# Designing a minibinder against a DUF2202 protein

The target is a DUF2202 domain-containing protein from Bacillota, and the chain shown may be just one of its domains.

Target sequence: MLTYAMQDETIARAEYDLILSTYGSVRPFTNIIRAEESHMEALLPLFEAYGIAVPADESASLLAAVPTLTEAYQTGVNAEVNNIAMYETFLDQDLPDNVRLVFESLMRASENHLRAFQNRL

The site is largely helical, with Tyr4, Val81, Ala85 and Met86 offering packing surface among polar residues and the acidic Asp8, Glu15, Glu58, Glu88 and Asp92. All structures and outcomes here are computed, not measured, and real binding may differ.

The starting binder has 65 residues: NPATPAEIRQAADNVGMANLHFERVERLYRASRPGSLRRETNRAVLIRAGRRYQIETRRFIEALQ

The predicted pose of the binder on its target:
Amino acid sequence: MLTYAMQDETIARAEYDLILSTYGSVRPFTNIIRAEESHMEALLPLFEAYGIAVPADESASLLAAVPTLTEAYQTGVNAEVNNIAMYETFLDQDLPDNVRLVFESLMRASENHLRAFQNRL
Amino acid sequence: NPATPAEIRQAADNVGMANLHFERVERLYRASRPGSLRRETNRAVLIRAGRRYQIETRRFIEALQ
């Protein structure tokens, strides 16, 4: 679960970074990319606690060009819907309390991000 | 360089997670109304989850070699 979650957060950050590089400092990507970096940092103590190696960032090969700003906002919606579904899947599992608390927090943050992207469509 | 037993177990676990994740997105897709904007979004997310499952399956196969 932890490596899978870290990889999904890493992909989302990379997608948002590409969009910012393409279109400049466009809201809400400026705020949400920082939140994605914080999500990755929130996961790190769990890797240490369970002795799990942090996965390599292989996200660059997974990115697609985003030709319009509307498609950029839709990419944000898709990424956040994907992450919410991931965390709901994991929260249906029997989890240690510390892992459950982190995943619940990150899922709530993704729900907020989803609304922000939806408001731009 | 062969993968360690721990790396193989992690790759297998990730395939399992990708499968469960895909199944949840598939349920969201099926529950959404055909022709709605929600269905269109869920279709895109389903494709994304399917790609993740393919990637994790490939990683697992490569770890076994």

It meets the target with two helices. On the first, Met17, Ala18 and His21 pack against the target's Tyr4, and Arg24 forms salt bridges with Glu88 and Asp92. The second presents Thr41, Val45 and the basic Arg48, Arg52 and Arg59. Each design adds binder mutations to the best design so far and is compared with it.

## Design 1: N42D

N42D is predicted to be tolerated, without a gain. The binder's Asn42, on helix 2, only grazes the target's Val81, as does aspartate, so the new charge probably has little to act on. A hydrogen bond appears between binder Asn14 and target Gln7, but the starting design stays.

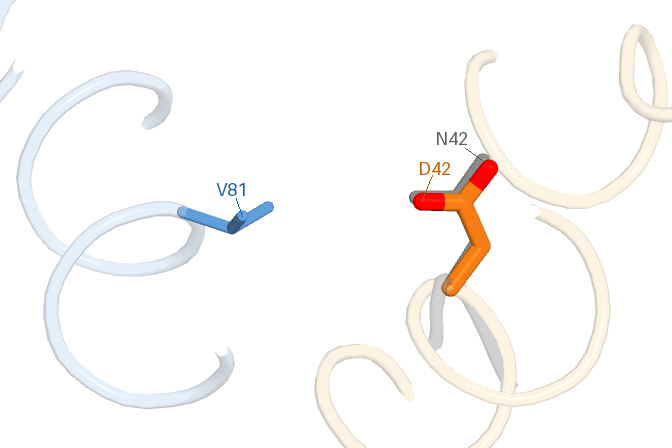
N42D beside the target's Val81, with the old side chain in gray, the new one in orange and target residues in blue. In every panel, a dashed line is a polar contact in that particular model; the text follows the consensus of the predictions, so the two can differ.

## Design 2: R59K

With R59K, predicted affinity is about the same. Arg59, on helix 2, forms a salt bridge with the target's Glu58, and lysine preserves it, suggesting that either positive side chain can serve. Arginine stays.

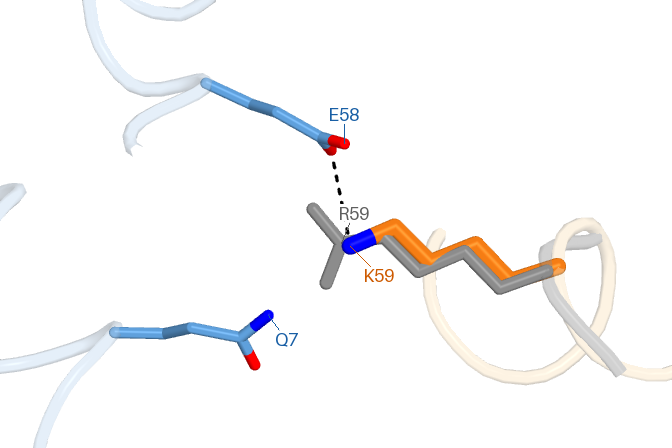
R59K with the target's Gln7 and Glu58.

## Design 3: N42H and E56T

Together, N42H and E56T leave predicted binding essentially unchanged. Both lie on helix 2. His42 brushes the target's Val81 as asparagine did, while Thr56 packs against Tyr4, where glutamate only skimmed Tyr4 and Gln7. Additional contacts do not guarantee a better prediction, and neither mutation is kept.

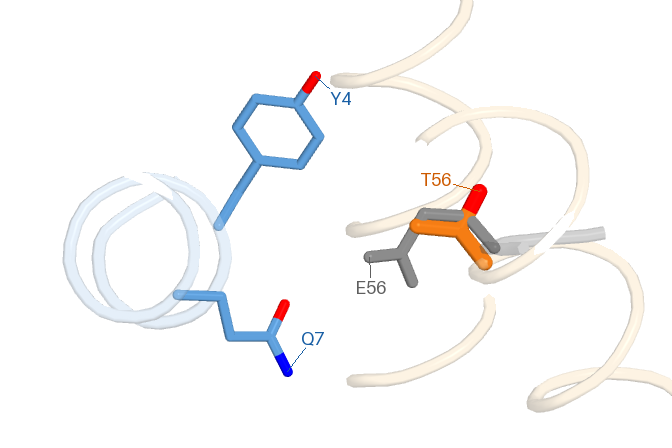
E56T with the target's Tyr4 and Gln7.

## Design 4: T41E

T41E is predicted to diminish binding sharply. The binder's Thr41, on helix 2, hydrogen-bonds to the target's Gln74. With glutamate, the binder cannot be placed reliably, so the new contacts are unknown. The longer side chain may not fit where threonine does, and it is dropped.

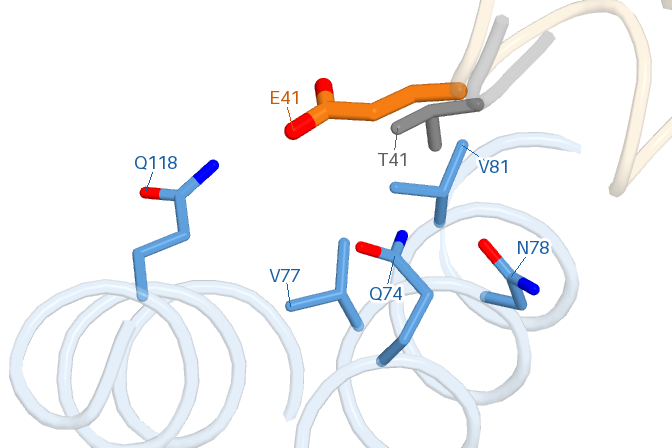
T41E with the target's Gln74, Val77, Asn78 and Val81.

## Design 5: R48K

R48K is predicted to be tolerated, though no better. Arg48, on helix 2, forms a salt bridge with the target's Glu15 and packs against Ala79 and Asn82. Lysine retains the charge pair but loses Ala79. Elsewhere, binder His21 gains a hydrogen bond to the backbone of target Met86, while packing at the target's Thr89 and Leu62 is lost. These shifts may offset each other, and arginine remains.

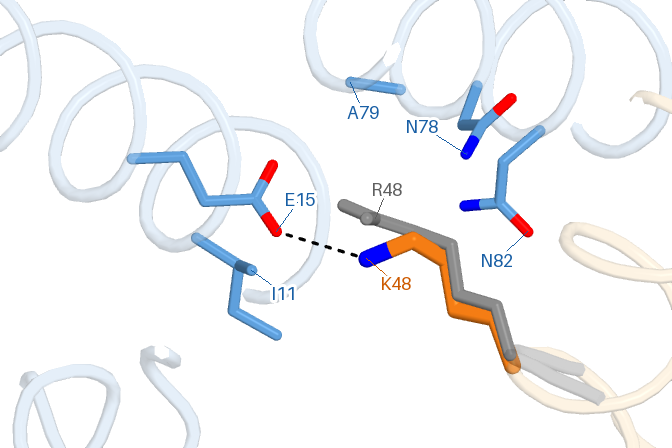
R48K with the target's Glu15, Ala79 and Asn82.

## Design 6: A18I

Predicted affinity holds steady with A18I. Alanine and isoleucine at this helix 1 position both pack against the target's Tyr4, so the extra bulk seems to add little. Binder Asn14 gains a hydrogen bond to Gln7, while Arg52 loses its bond to the Tyr4 backbone. The mutation is not adopted.

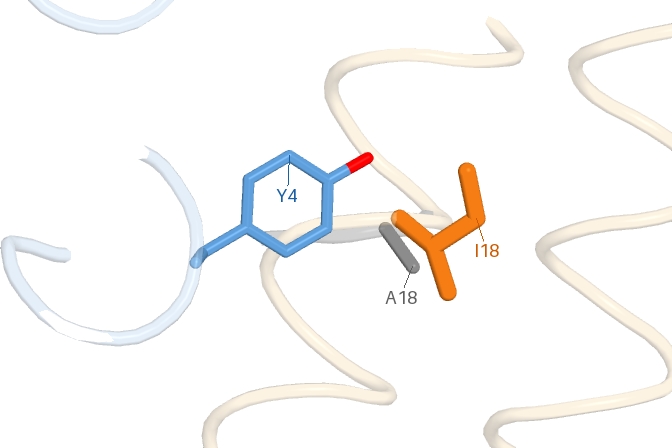
A18I against the target's Tyr4.

## Design 7: T41H

The T41H design is expected to be a much weaker binder, and its position on the target is uncertain. Histidine can form hydrogen bonds, but its ring may be too bulky to reproduce threonine's bond to the target's Gln74. Thr41 stays.

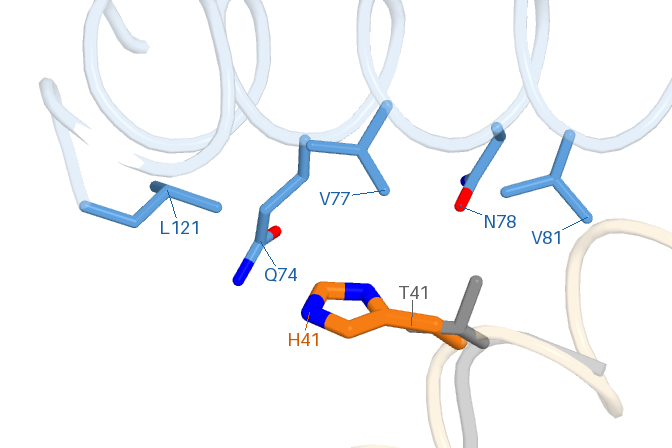
T41H with the target's Gln74, Val77, Asn78 and Val81.

## Design 8: G16R

G16R is predicted to boost binding. Gly16, on helix 1, has no lasting contact with the target, whereas arginine reaches out to hydrogen-bond with Gln93 in a target loop. Its neighbor Met17 now packs against Gln93 too. Binder His21 gains a hydrogen bond to the Met86 backbone and Arg59 one to Gln7, although Arg24 stops packing on Thr89.

The wider interface plausibly explains the gain, and replacing flexible glycine may also steady the helix. This becomes the best design so far.

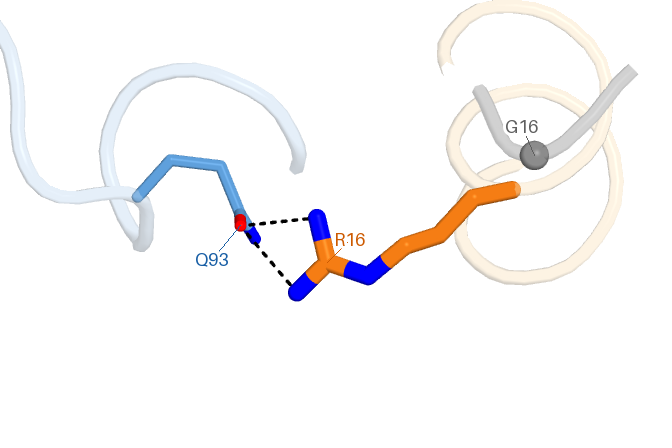
G16R with the target's Gln93.

## Design 9: R48K

When R48K is made with Arg16 present, predicted affinity decreases. Lysine again keeps the target's Glu15 and Asn82 but loses Ala79. This time the bond from binder His21 to the Met86 backbone is lost rather than gained, which may account for the difference, despite new packing of Thr41 on Val81. A conservative mutation can depend on its background, and Arg48 stays.

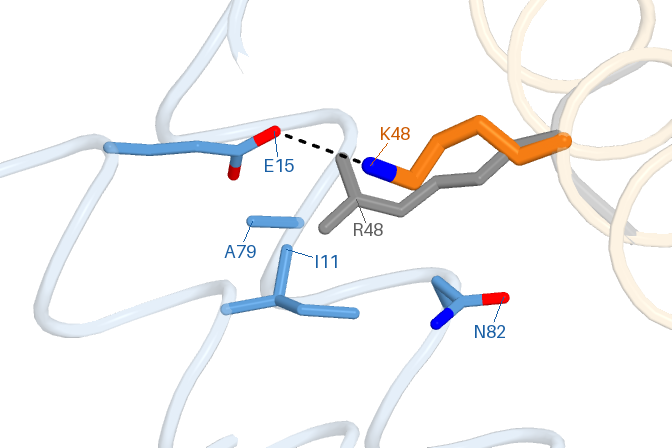
R48K with the target's Ile11, Glu15, Ala79 and Asn82.

## Design 10: R48Y and R52Y

Combining R48Y and R52Y is predicted to be severely damaging, and no dependable binding geometry emerges. Like Arg48, Arg52 sits on helix 2, where it forms a salt bridge with the target's Asp8, hydrogen-bonds to Gln7 and the Tyr4 backbone, and packs against Tyr4. Uncharged tyrosines cannot replace the salt bridges to Asp8 and Glu15. That is a likely cause, but the two effects cannot be separated. Both arginines remain.

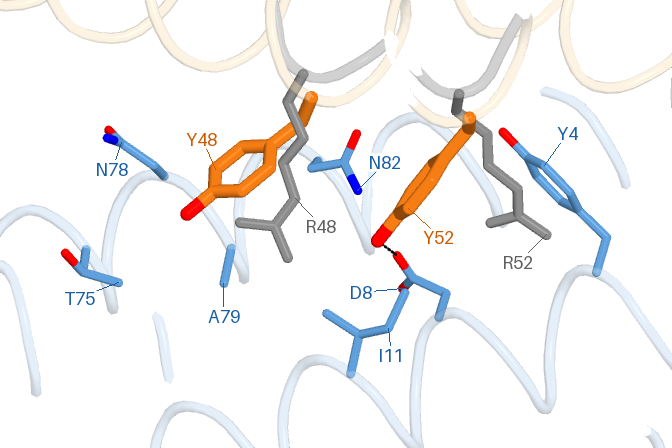
R48Y and R52Y with the target's Tyr4, Asp8, Ile11, Ala79 and Asn82.

## Design 11: T41R

Predicted affinity decreases steeply with T41R, and again the binder's placement is unreliable. Acidic, aromatic and basic replacements for Thr41 have now fared alike. All are larger than threonine, which points to size, or the geometry of the bond to the target's Gln74, rather than charge. Threonine is retained.

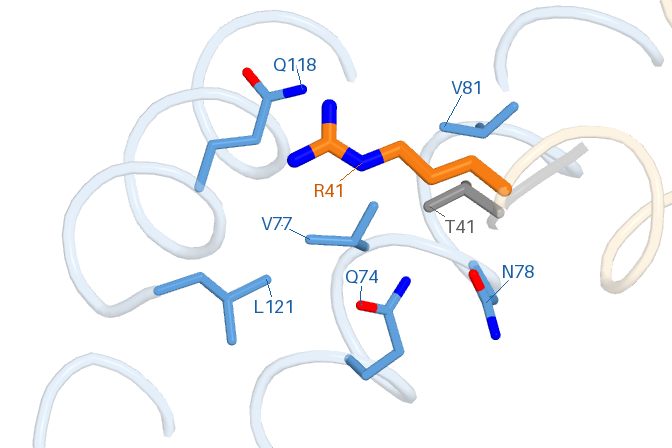
T41R with the target's Gln74, Val77, Asn78 and Val81.

## Design 12: R51H

R51H is predicted to be roughly neutral. Arg51, on helix 2, makes only glancing contact with the target's Leu62, and histidine makes no persistent contact. Unlike the arginines paired with acids, this one seems to contribute little. The mutation is not kept.

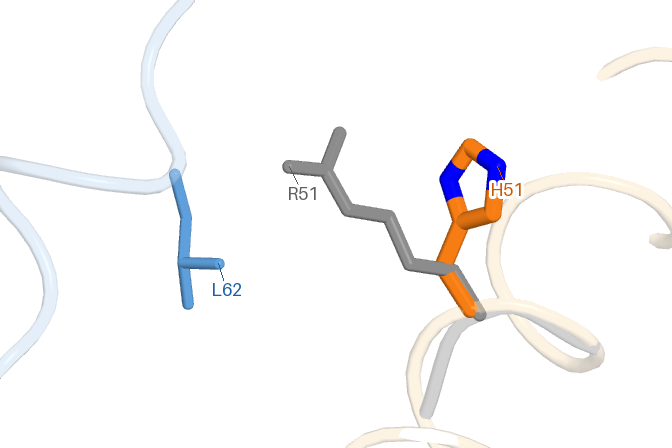
R51H near the target's Leu62.

## Design 13: N1S

N1S is predicted to be advantageous. Neither asparagine nor serine holds a contact with the target from this loop at the binder's N-terminus, so the contacts do not explain the result. Ser1 joins Arg16 in the best design so far.

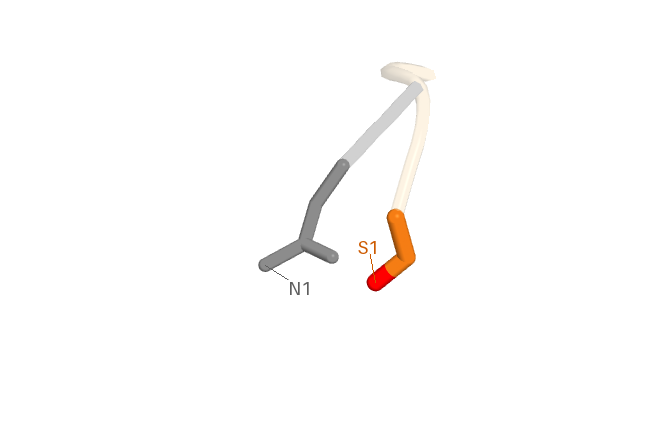
N1S, with no target residue close enough to be drawn.

## Design 14: V45I

With V45I, the design is expected to be a far weaker binder. Val45, on helix 2, packs against the target's Asn78, Val81 and Asn82, and so does isoleucine. Nearby, binder Thr41 gains packing on Val81 and Arg48 loses Ala79. These modest shifts do not clearly explain so large a drop, but an extra methylene may crowd a snug fit. Valine stays.

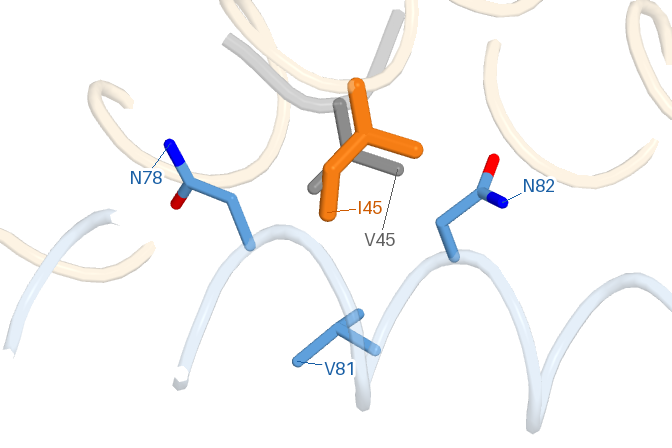
V45I against the target's Asn78, Val81 and Asn82.

## Design 15: R48L and E56I

R48L with E56I is predicted to diminish binding greatly. Leu48 has no sustained target contact, giving up the Glu15 salt bridge and the packing on Ala79 and Asn82. Ile56 packs against Tyr4, as Glu56 does by this stage. On helix 1, Asn14 loses the target's Thr3 and Tyr4, and Arg16 loses Gln93, while Arg24 and Arg52 gain some packing.

Losing the charge at position 48 is the likelier cause, although neither mutation is tested alone. Both are discarded.

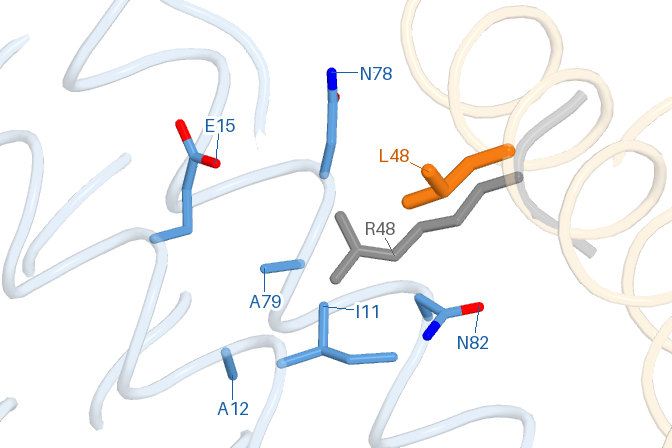
R48L with the target's Glu15, Ala79 and Asn82.

## Design 16: E40R and I61R

With E40R and I61R together, predicted affinity increases. Neither helix 2 position maintains a target contact before or after, so direct interactions offer no explanation. Added positive charge might suit this acidic target from a distance, but neither mutation can be credited individually. Both are kept.

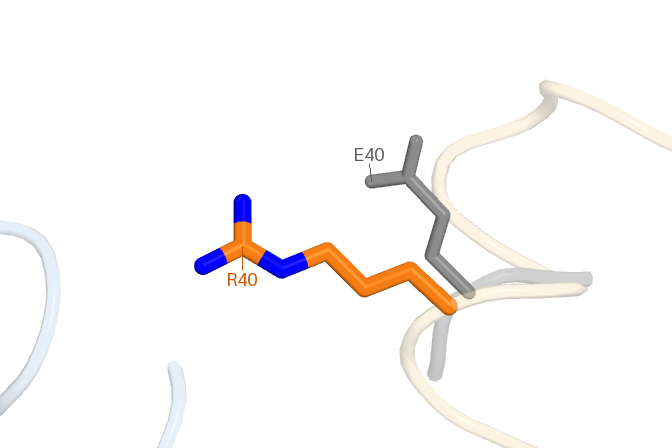
E40R, with no target residue near enough to be drawn.

## The final design

The best design overall carries N1S, G16R, E40R and I61R. It is expected to be a much stronger binder than the starting design, and its interface is predicted with confidence.

Final sequence: SPATPAEIRQAADNVRMANLHFERVERLYRASRPGSLRRRTNRAVLIRAGRRYQIETRRFREALQ

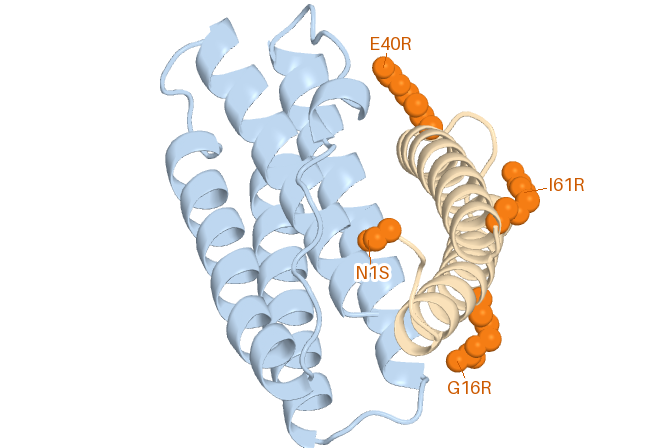
The final complex, with the target in pale blue, the binder in pale orange and the side chains that differ from the start as orange spheres.

## What this target wants from a binder

On binder helix 2, the predictions favor compact side chains: Thr41 to hydrogen-bond with the target's Gln74, and Val45 to fit against Asn78, Val81 and Asn82. They also favor positive charges facing the target's acids, with Arg48 at Glu15, Arg52 at Asp8 and Arg59 at Glu58. Lysine is tolerated at 59 in the starting design but is a less dependable substitute at 48.

On helix 1, they favor a long hydrogen-bond donor, Arg16, reaching the target's Gln93. Binder Asn14, Met17 and His21 gather around Tyr4, and Arg24 pairs with Glu88 and Asp92, though these positions are never varied. Positions 18, 42, 51 and 56 appear more permissive, and Ser1 and the Arg40 and Arg61 pair are favored without direct contact.

The changes predicted to be most harmful, and so the ones to avoid, are enlarging position 41 or 45 and combinations that remove the positive charge at 48, or at both 48 and 52.